Our target was a HIT family protein from Bacillales, with this sequence: MECLGCRIANGIESNVKVVYENEFITCVLDIAPFNEGHILILPKKHYLDLEEIDSETSYAIMDGSKRLSVVLRTLFEPDGISICQNGGKFNDLTHYHMHLIPRYEGDGFAWSEPLHPHGAENFLSETQAKFLDVLKGK

We began with this minibinder of 84 residues: RTLAELVREAFRENPPDPERGPEEPIRALRRLAAENGISYQTFAVLRRVGRMLLREPEGREAAVELLASVDPEAAEVLRELLAQ

Folding the sequences together gives this model.
């Protein structure tokens, strides 16, 4: 099995700290965490992007994130929890995973501003129309 | 496939942007590593290497030394490619 994410999710990879697991997902500590308690939620099946994931696994991912959020609040009393995922070329693991990150004011985890002006805030109605047209044809 | 070969492939197929530096080849390297049997611990080192490389120029030497702690050959290849 060449996929690191599959090895992590299915108990094959050594030096993995599993904190929660069920039939559909494995939840592990990020070994290079942004803050203590940083969790990765991985499906046991090999999925790349969100839209590929079956309904049962999608439910398990969201349910697991809710359960672990309660645990994170209990253990670390964070100022908040950031939940994120990267797709496509920005998914460095090449296996779907959701991050749960305990956050604290001043911890340096912040959104970057766009490098180039795009002006999209000035044509939201046109953007909306594009979404509605595609979704209508479905 | 060795990590050193993956470093060469990543930089060959994703040349650094003159203005943005090596962000693209380093991201490609992590994807190649994730697909080519590299351990989770080595993968985590590659994430830290990437963070250090975004720090010009102090990050470059630190990144090469950190990679060398797990793979000296790959570190030498990285040093060579960053010097270009």
């Amino acid at each position: 099995m060449e996929c690191l994410g599959c090895r992590i999710a299915n108990g094959i990879e050594s030096n993995v700290k599993v904190v929660y697991e069920n039939e559909f997902i494995t939840c592990v500590l990020d070994i290079a965490p942004f803050n203590e308690g940083h969790i990765l939620i991985l499906p046991k099946k090999h999925y790349l992007d969100l839209e590929e994931i079956d309904s049962e696994t999608s439910y398990a991912i969201m349910d697991g994130s809710k359960r672990l959020s309660v645990v994170l609040r209990t253990l670390f009393e964070p100022d908040g929890i950031s939940i994120c995922q990267n797709g496509g070329k920005f998914n460095d693991l090449t296996h779907y995973h959701m991050h749960l990150i305990p956050r604290y004011e001043g911890d340096g985890f912040a959104w970057s501003e766009p490098l180039h002006p795009h002006g999209a805030e000035n044509f939201l109605s046109e953007t909306q129309a594009k979404f509605l047209d595609v979704l209508k044809g479905k | 496939r060795t990590l050193a070969e993956l470093v060469r492939e990543a930089f060959r197929e994703n040349p650094p942007d003159p203005e943005r530096g090596p962000e693209e080849p380093i991201r490609a390297l992590r994807r190649l590593a994730a697909e080519n049997g590299i351990s989770y611990q080595t993968f985590a080192v590659l994430r830290r290497v990437g963070r250090m490389l975004l720090r010009e120029p102090e990050g470059r030497e630190a990144a090469v030394e950190l990679l060398a702690s797990v793979d000296p050959e790959a570190a030498e290849v990285l040093r060579e490619l960053l010097a270009q």

The site was mostly loops. Binder helix 2 lay along the target's K89 to T94, while helix 3 faced the target's L4, E13 to V16, and L29 to I31. The structures and binding effects here were all computed, not measured, and may be mistaken. Each variant was compared with its parent, the best design up to that point.

Given Q41A and S69A, the first variant was expected to bind about as well as the parent. Alanine gave up the glutamine's hydrogen bond to target N15 and only grazed N15 and I31, while binder position 69 lay outside the interface. The contacts did not explain why those losses cost so little. The parent stayed.

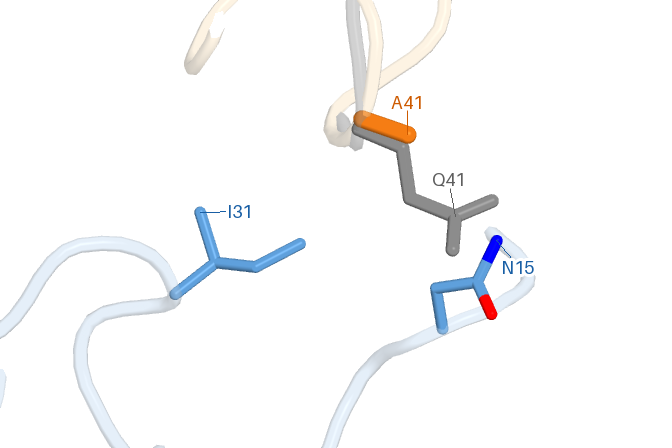
Q41A beside target N15 and I31, with the old side chain in gray, the new one in orange and target residues in blue. In every panel, a dashed line is a polar contact in that particular model; the discussion ignores those that don't recur across predictions.

F43R with A44R was likely a severe setback. Binder F43 had rested against target L4, D92 and L93, and A44 against target I31. With arginines there, the binder could not be placed reliably, perhaps because long, charged side chains suited this largely hydrophobic patch poorly.

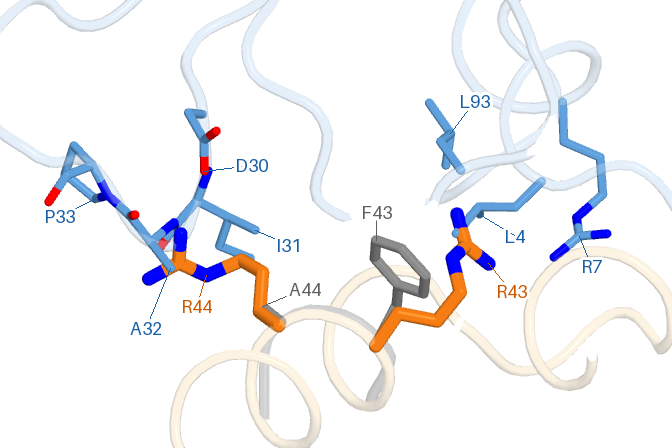
F43R and A44R overlaid on the parent's pose, near target L4, I31 and L93.

The R31E form was predicted to grip the target far less tightly. The binder's arginine had hydrogen-bonded to the backbone of target K89 and lain against D92 and T94. No dependable pose emerged with glutamate, which cannot donate that bond and may have been repelled by target D92.

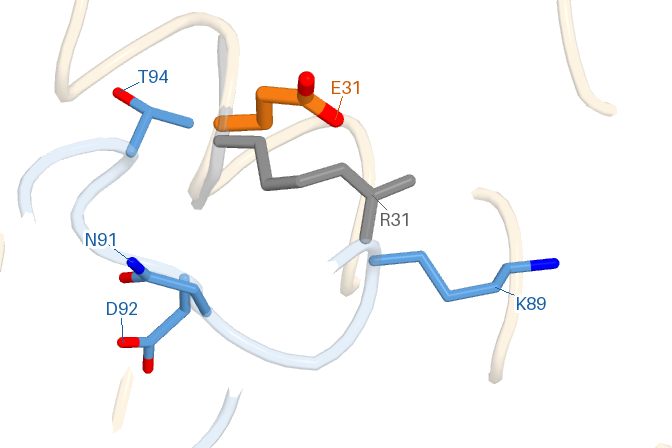
R31E among target K89, N91, D92 and T94.

With Q41T and L54V, the next variant was expected to surpass the parent. Threonine kept the hydrogen bond to target N15 with a shorter side chain, and binder G37 gained a backbone hydrogen bond to target E2. Binder position 54 made no lasting target contact, though neither swap could be credited alone. Both were carried forward.

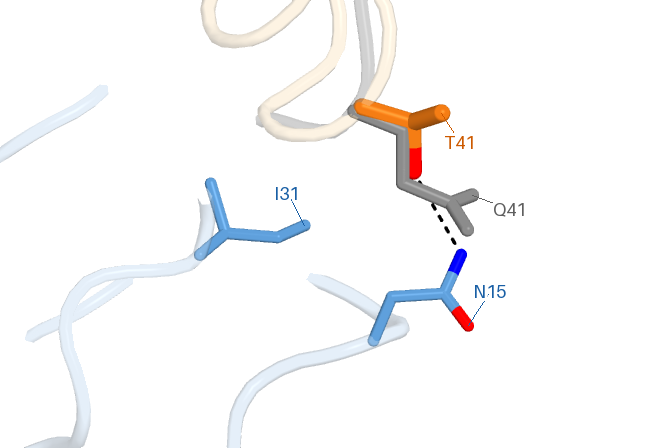
Q41T beside target N15 and I31.

E9R with A34Q was likely a large step backward. Binder position 9 stayed off the interface, but A34 had nestled against target L93 while its backbone bonded to that of L4. Glutamine made hydrogen bonds to target L93 and T94, yet the backbone bonds to L4 and E2 disappeared. Its bulk probably held the two main chains apart.

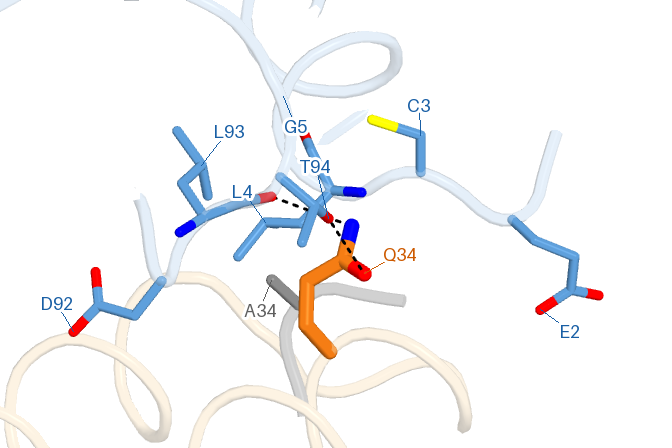
A34Q with target E2, L4, L93 and T94.

The form carrying R31L and A34V had a weaker modelled grip. Leucine touched target D92 but could not bond to the K89 backbone. Valine still met target L93, but the backbone bonds to L4 and E2 were again missing. Either swap could have been responsible.

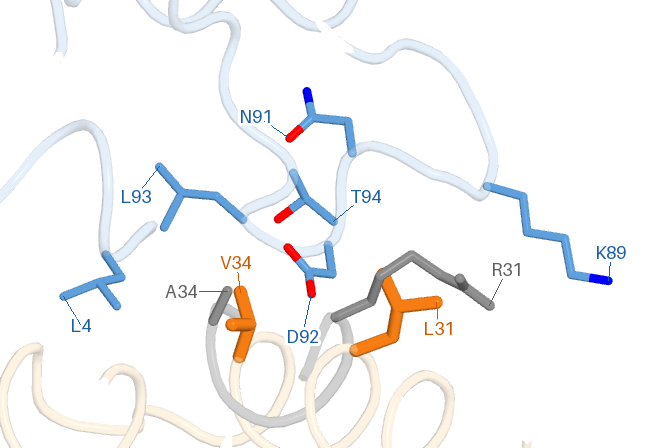
R31L and A34V near target L4, K89, D92 and L93.

Given Y40A and R47G, the variant was expected to roughly equal the parent. The tyrosine had spread over target L4, I8, E13, V16 and I31 and bonded to the backbones of L29 and I31; alanine kept only the E13 contacts. Glycine lost the salt bridge to target D30. Binder I38 newly leaned on target L4, but that hardly explained the tie. Neither swap was kept.

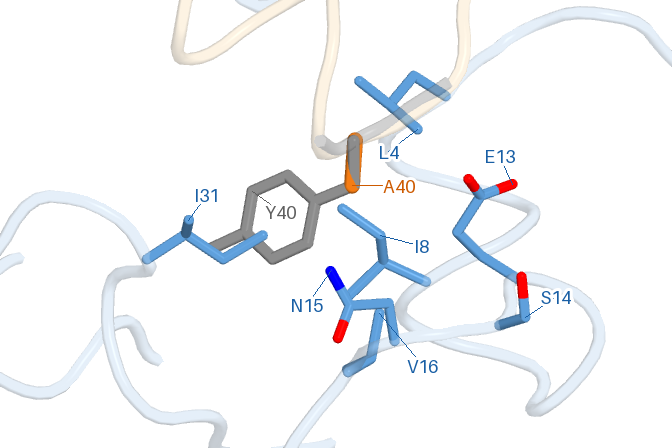
Y40A with target L4, I8, E13, V16 and I31.

E35S with G37E was likely a setback. Serine no longer reached target T94, binder position 37 lost its backbone bond to target E2, and binder Y40 slipped off target L4. Glycine allows unusual backbone angles, which this binder loop may have needed, although the swaps were not tested separately.

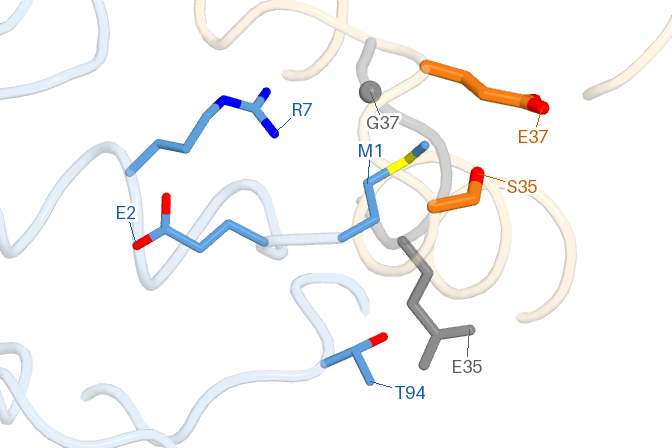
E35S and G37E near target E2, R7 and T94.

The A34Y form was predicted to hold the target far more loosely. Alanine had fitted closely by target L4 and L93, whereas tyrosine yielded no trustworthy arrangement of the complex. This swap came alone, and the simplest reading was that the ring had no room.

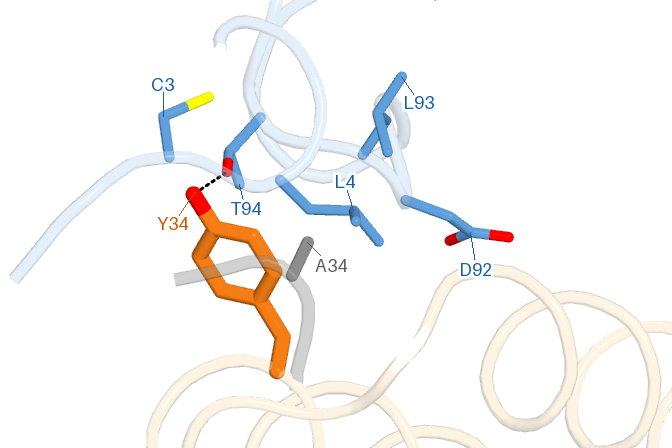
A34Y among target C3, L4, D92, L93 and T94.

With E24R and A34Q, the variant was expected to fall far short of the parent. Binder position 24 lost its faint contact with target K89. Glutamine again bonded to target T94, and again the backbone bonds to L4 and E2 vanished. Seeing that pattern with a different companion swap pointed toward A34Q.

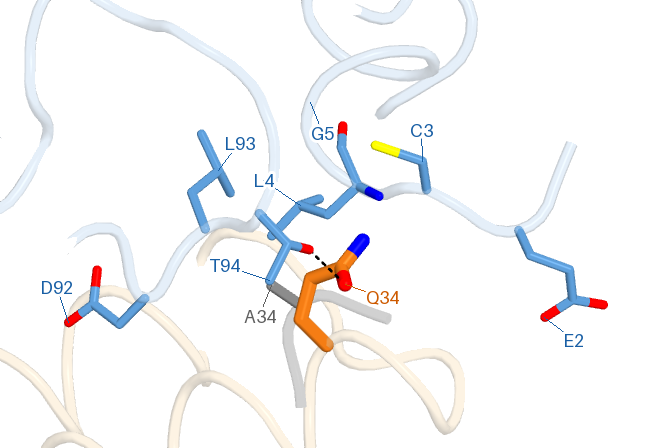
A34Q beside target E2, L4, D92, L93 and T94.

A34L with Y40I was likely a major loss. The parent's alanine had adjoined target L4 and L93, and its tyrosine had reached across to target I31, but the variant's pose was too uncertain to read. Since an earlier variant had tolerated losing that tyrosine, crowding at binder position 34 was the stronger suspect.

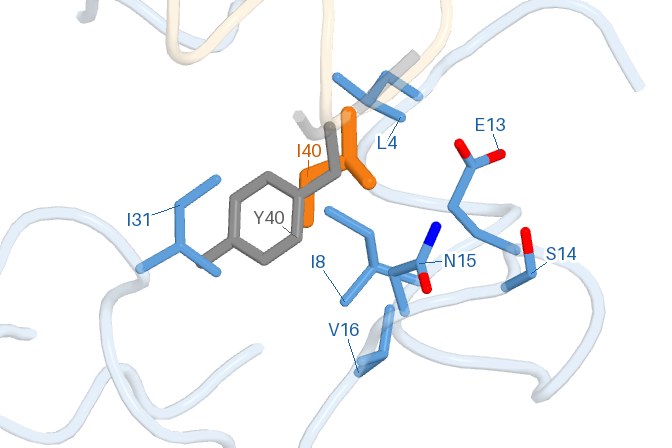
Y40I with target L4, I8, E13, V16 and I31.

The form with R27M and R31N was computed to grip less tightly. Methionine only brushed target F90, where arginine had packed. Asparagine kept contact with target T94 but lost D92 and the K89 backbone bond, plausibly for lack of reach. A new hydrogen bond from binder E35 to target T94 apparently did not compensate.

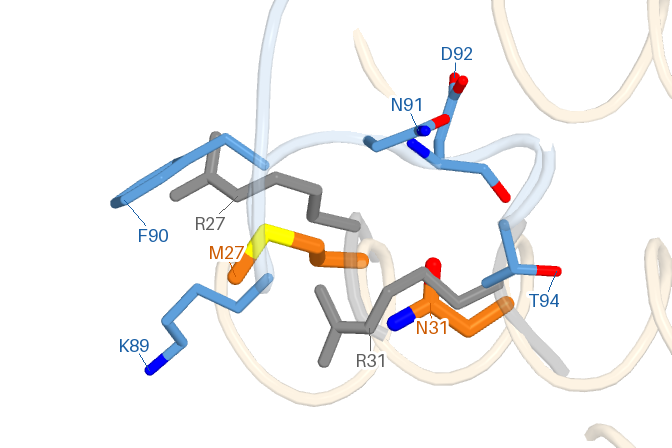
R27M and R31N near target K89, F90, D92 and T94.

Given A44G alone, the variant was expected to bind better than the parent. Removing the methyl group loosened contact with target I31, but binder R47 now lay against target A32 and binder R51 bonded to its backbone. Glycine may have let helix 3 settle closer, outweighing the loss of the backbone bond to target E2. This became the parent.

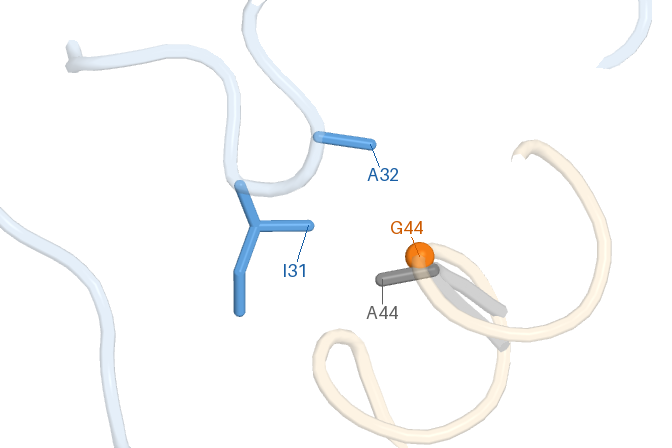
A44G beside target I31 and A32.

I26M with T41V was likely an improvement. Valine, shaped like threonine but nonpolar, traded the hydrogen bond to target N15 for packing against N15 and I31. Binder R31 also shifted its bonding from the backbone of target K89 to those of G88 and N91. Binder M26 made no stable target contact but could have helped indirectly. Both swaps were kept.

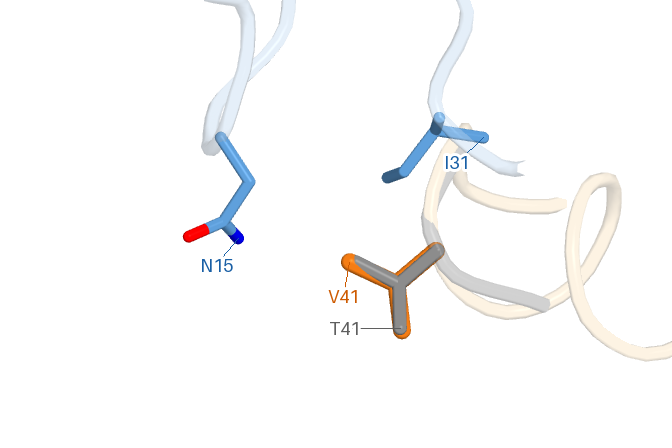
T41V beside target N15 and I31.

The form bearing Y40L and V41E had a looser predicted grip. Leucine retained target E13, V16 and I31 as neighbours but lost L4, I8 and the bonds to the L29 and I31 backbones. Glutamate gave up valine's packing and found no steady partner.

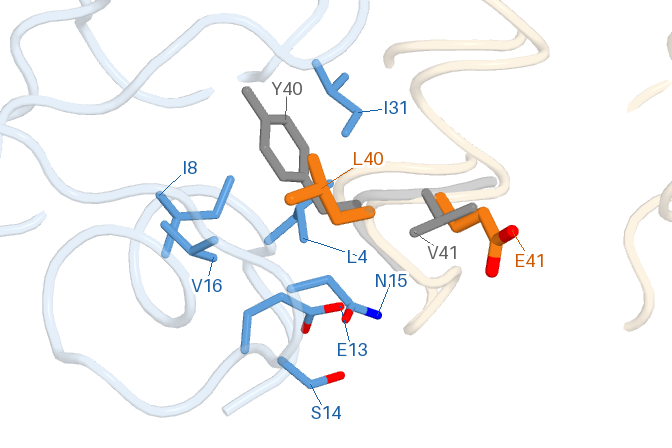
Y40L and V41E with target L4, I8, E13, N15, V16 and I31.

With R27E and V41E, the variant was expected to fall short of the parent. Binder E27 only skimmed target F90 and sat near the acidic D92. Binder E41 bonded to target N15 but left I31. A charge beside that isoleucine may have been costly, though V41E was never tried alone.

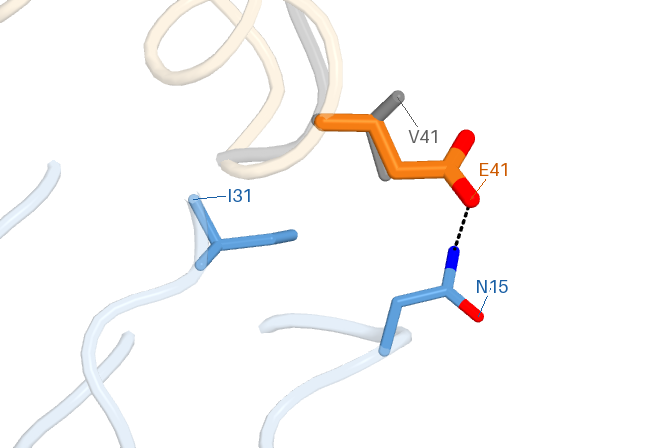
V41E beside target N15 and I31.

The best design overall carried I26M, Q41V (by way of threonine), A44G and L54V. It was predicted to bind far better than the start, with a confidently modelled interface.

Its sequence was: RTLAELVREAFRENPPDPERGPEEPMRALRRLAAENGISYVTFGVLRRVGRMLVREPEGREAAVELLASVDPEAAEVLRELLAQ

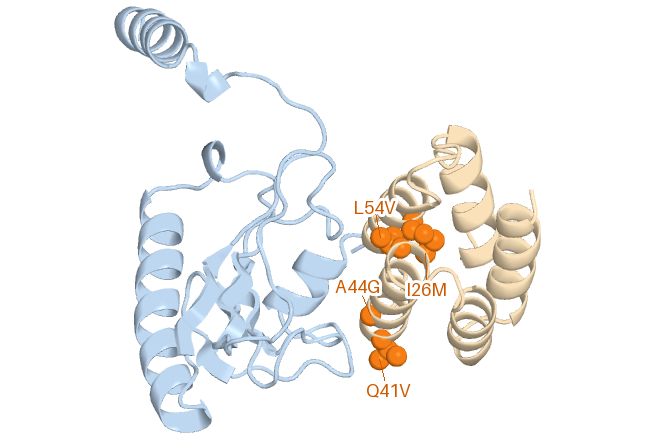
The final complex, with the target in pale blue, the binder in pale orange and side chains that differ from the start as orange spheres.

So what did this target want? On binder helix 2, the predictions favored arginine at 31, long enough to donate hydrogen bonds to the backbone of the target's G88 to N91 loop, and a small alanine at 34, where the backbone met target L4. Around them, binder R27 packed against target F90 and E35 against T94, with glycine at 37 in the binder's next loop. Binder E24 and R30 formed salt bridges with target K89 and D92, though R30 was never varied.

On binder helix 3, they favored glycine at 44 and, with less certain credit, a compact, branched valine at 41 against target N15 and I31. Binder F43 covered target L4 and L93, and binder R51 reached target A32. Binder Y40 and R47 looked well connected, yet could be replaced together at little predicted cost. The predictions argued against bulk at binder position 34, glutamate at 31, and arginines together at 43 and 44, and more tentatively against glutamate at 27, 37 or 41.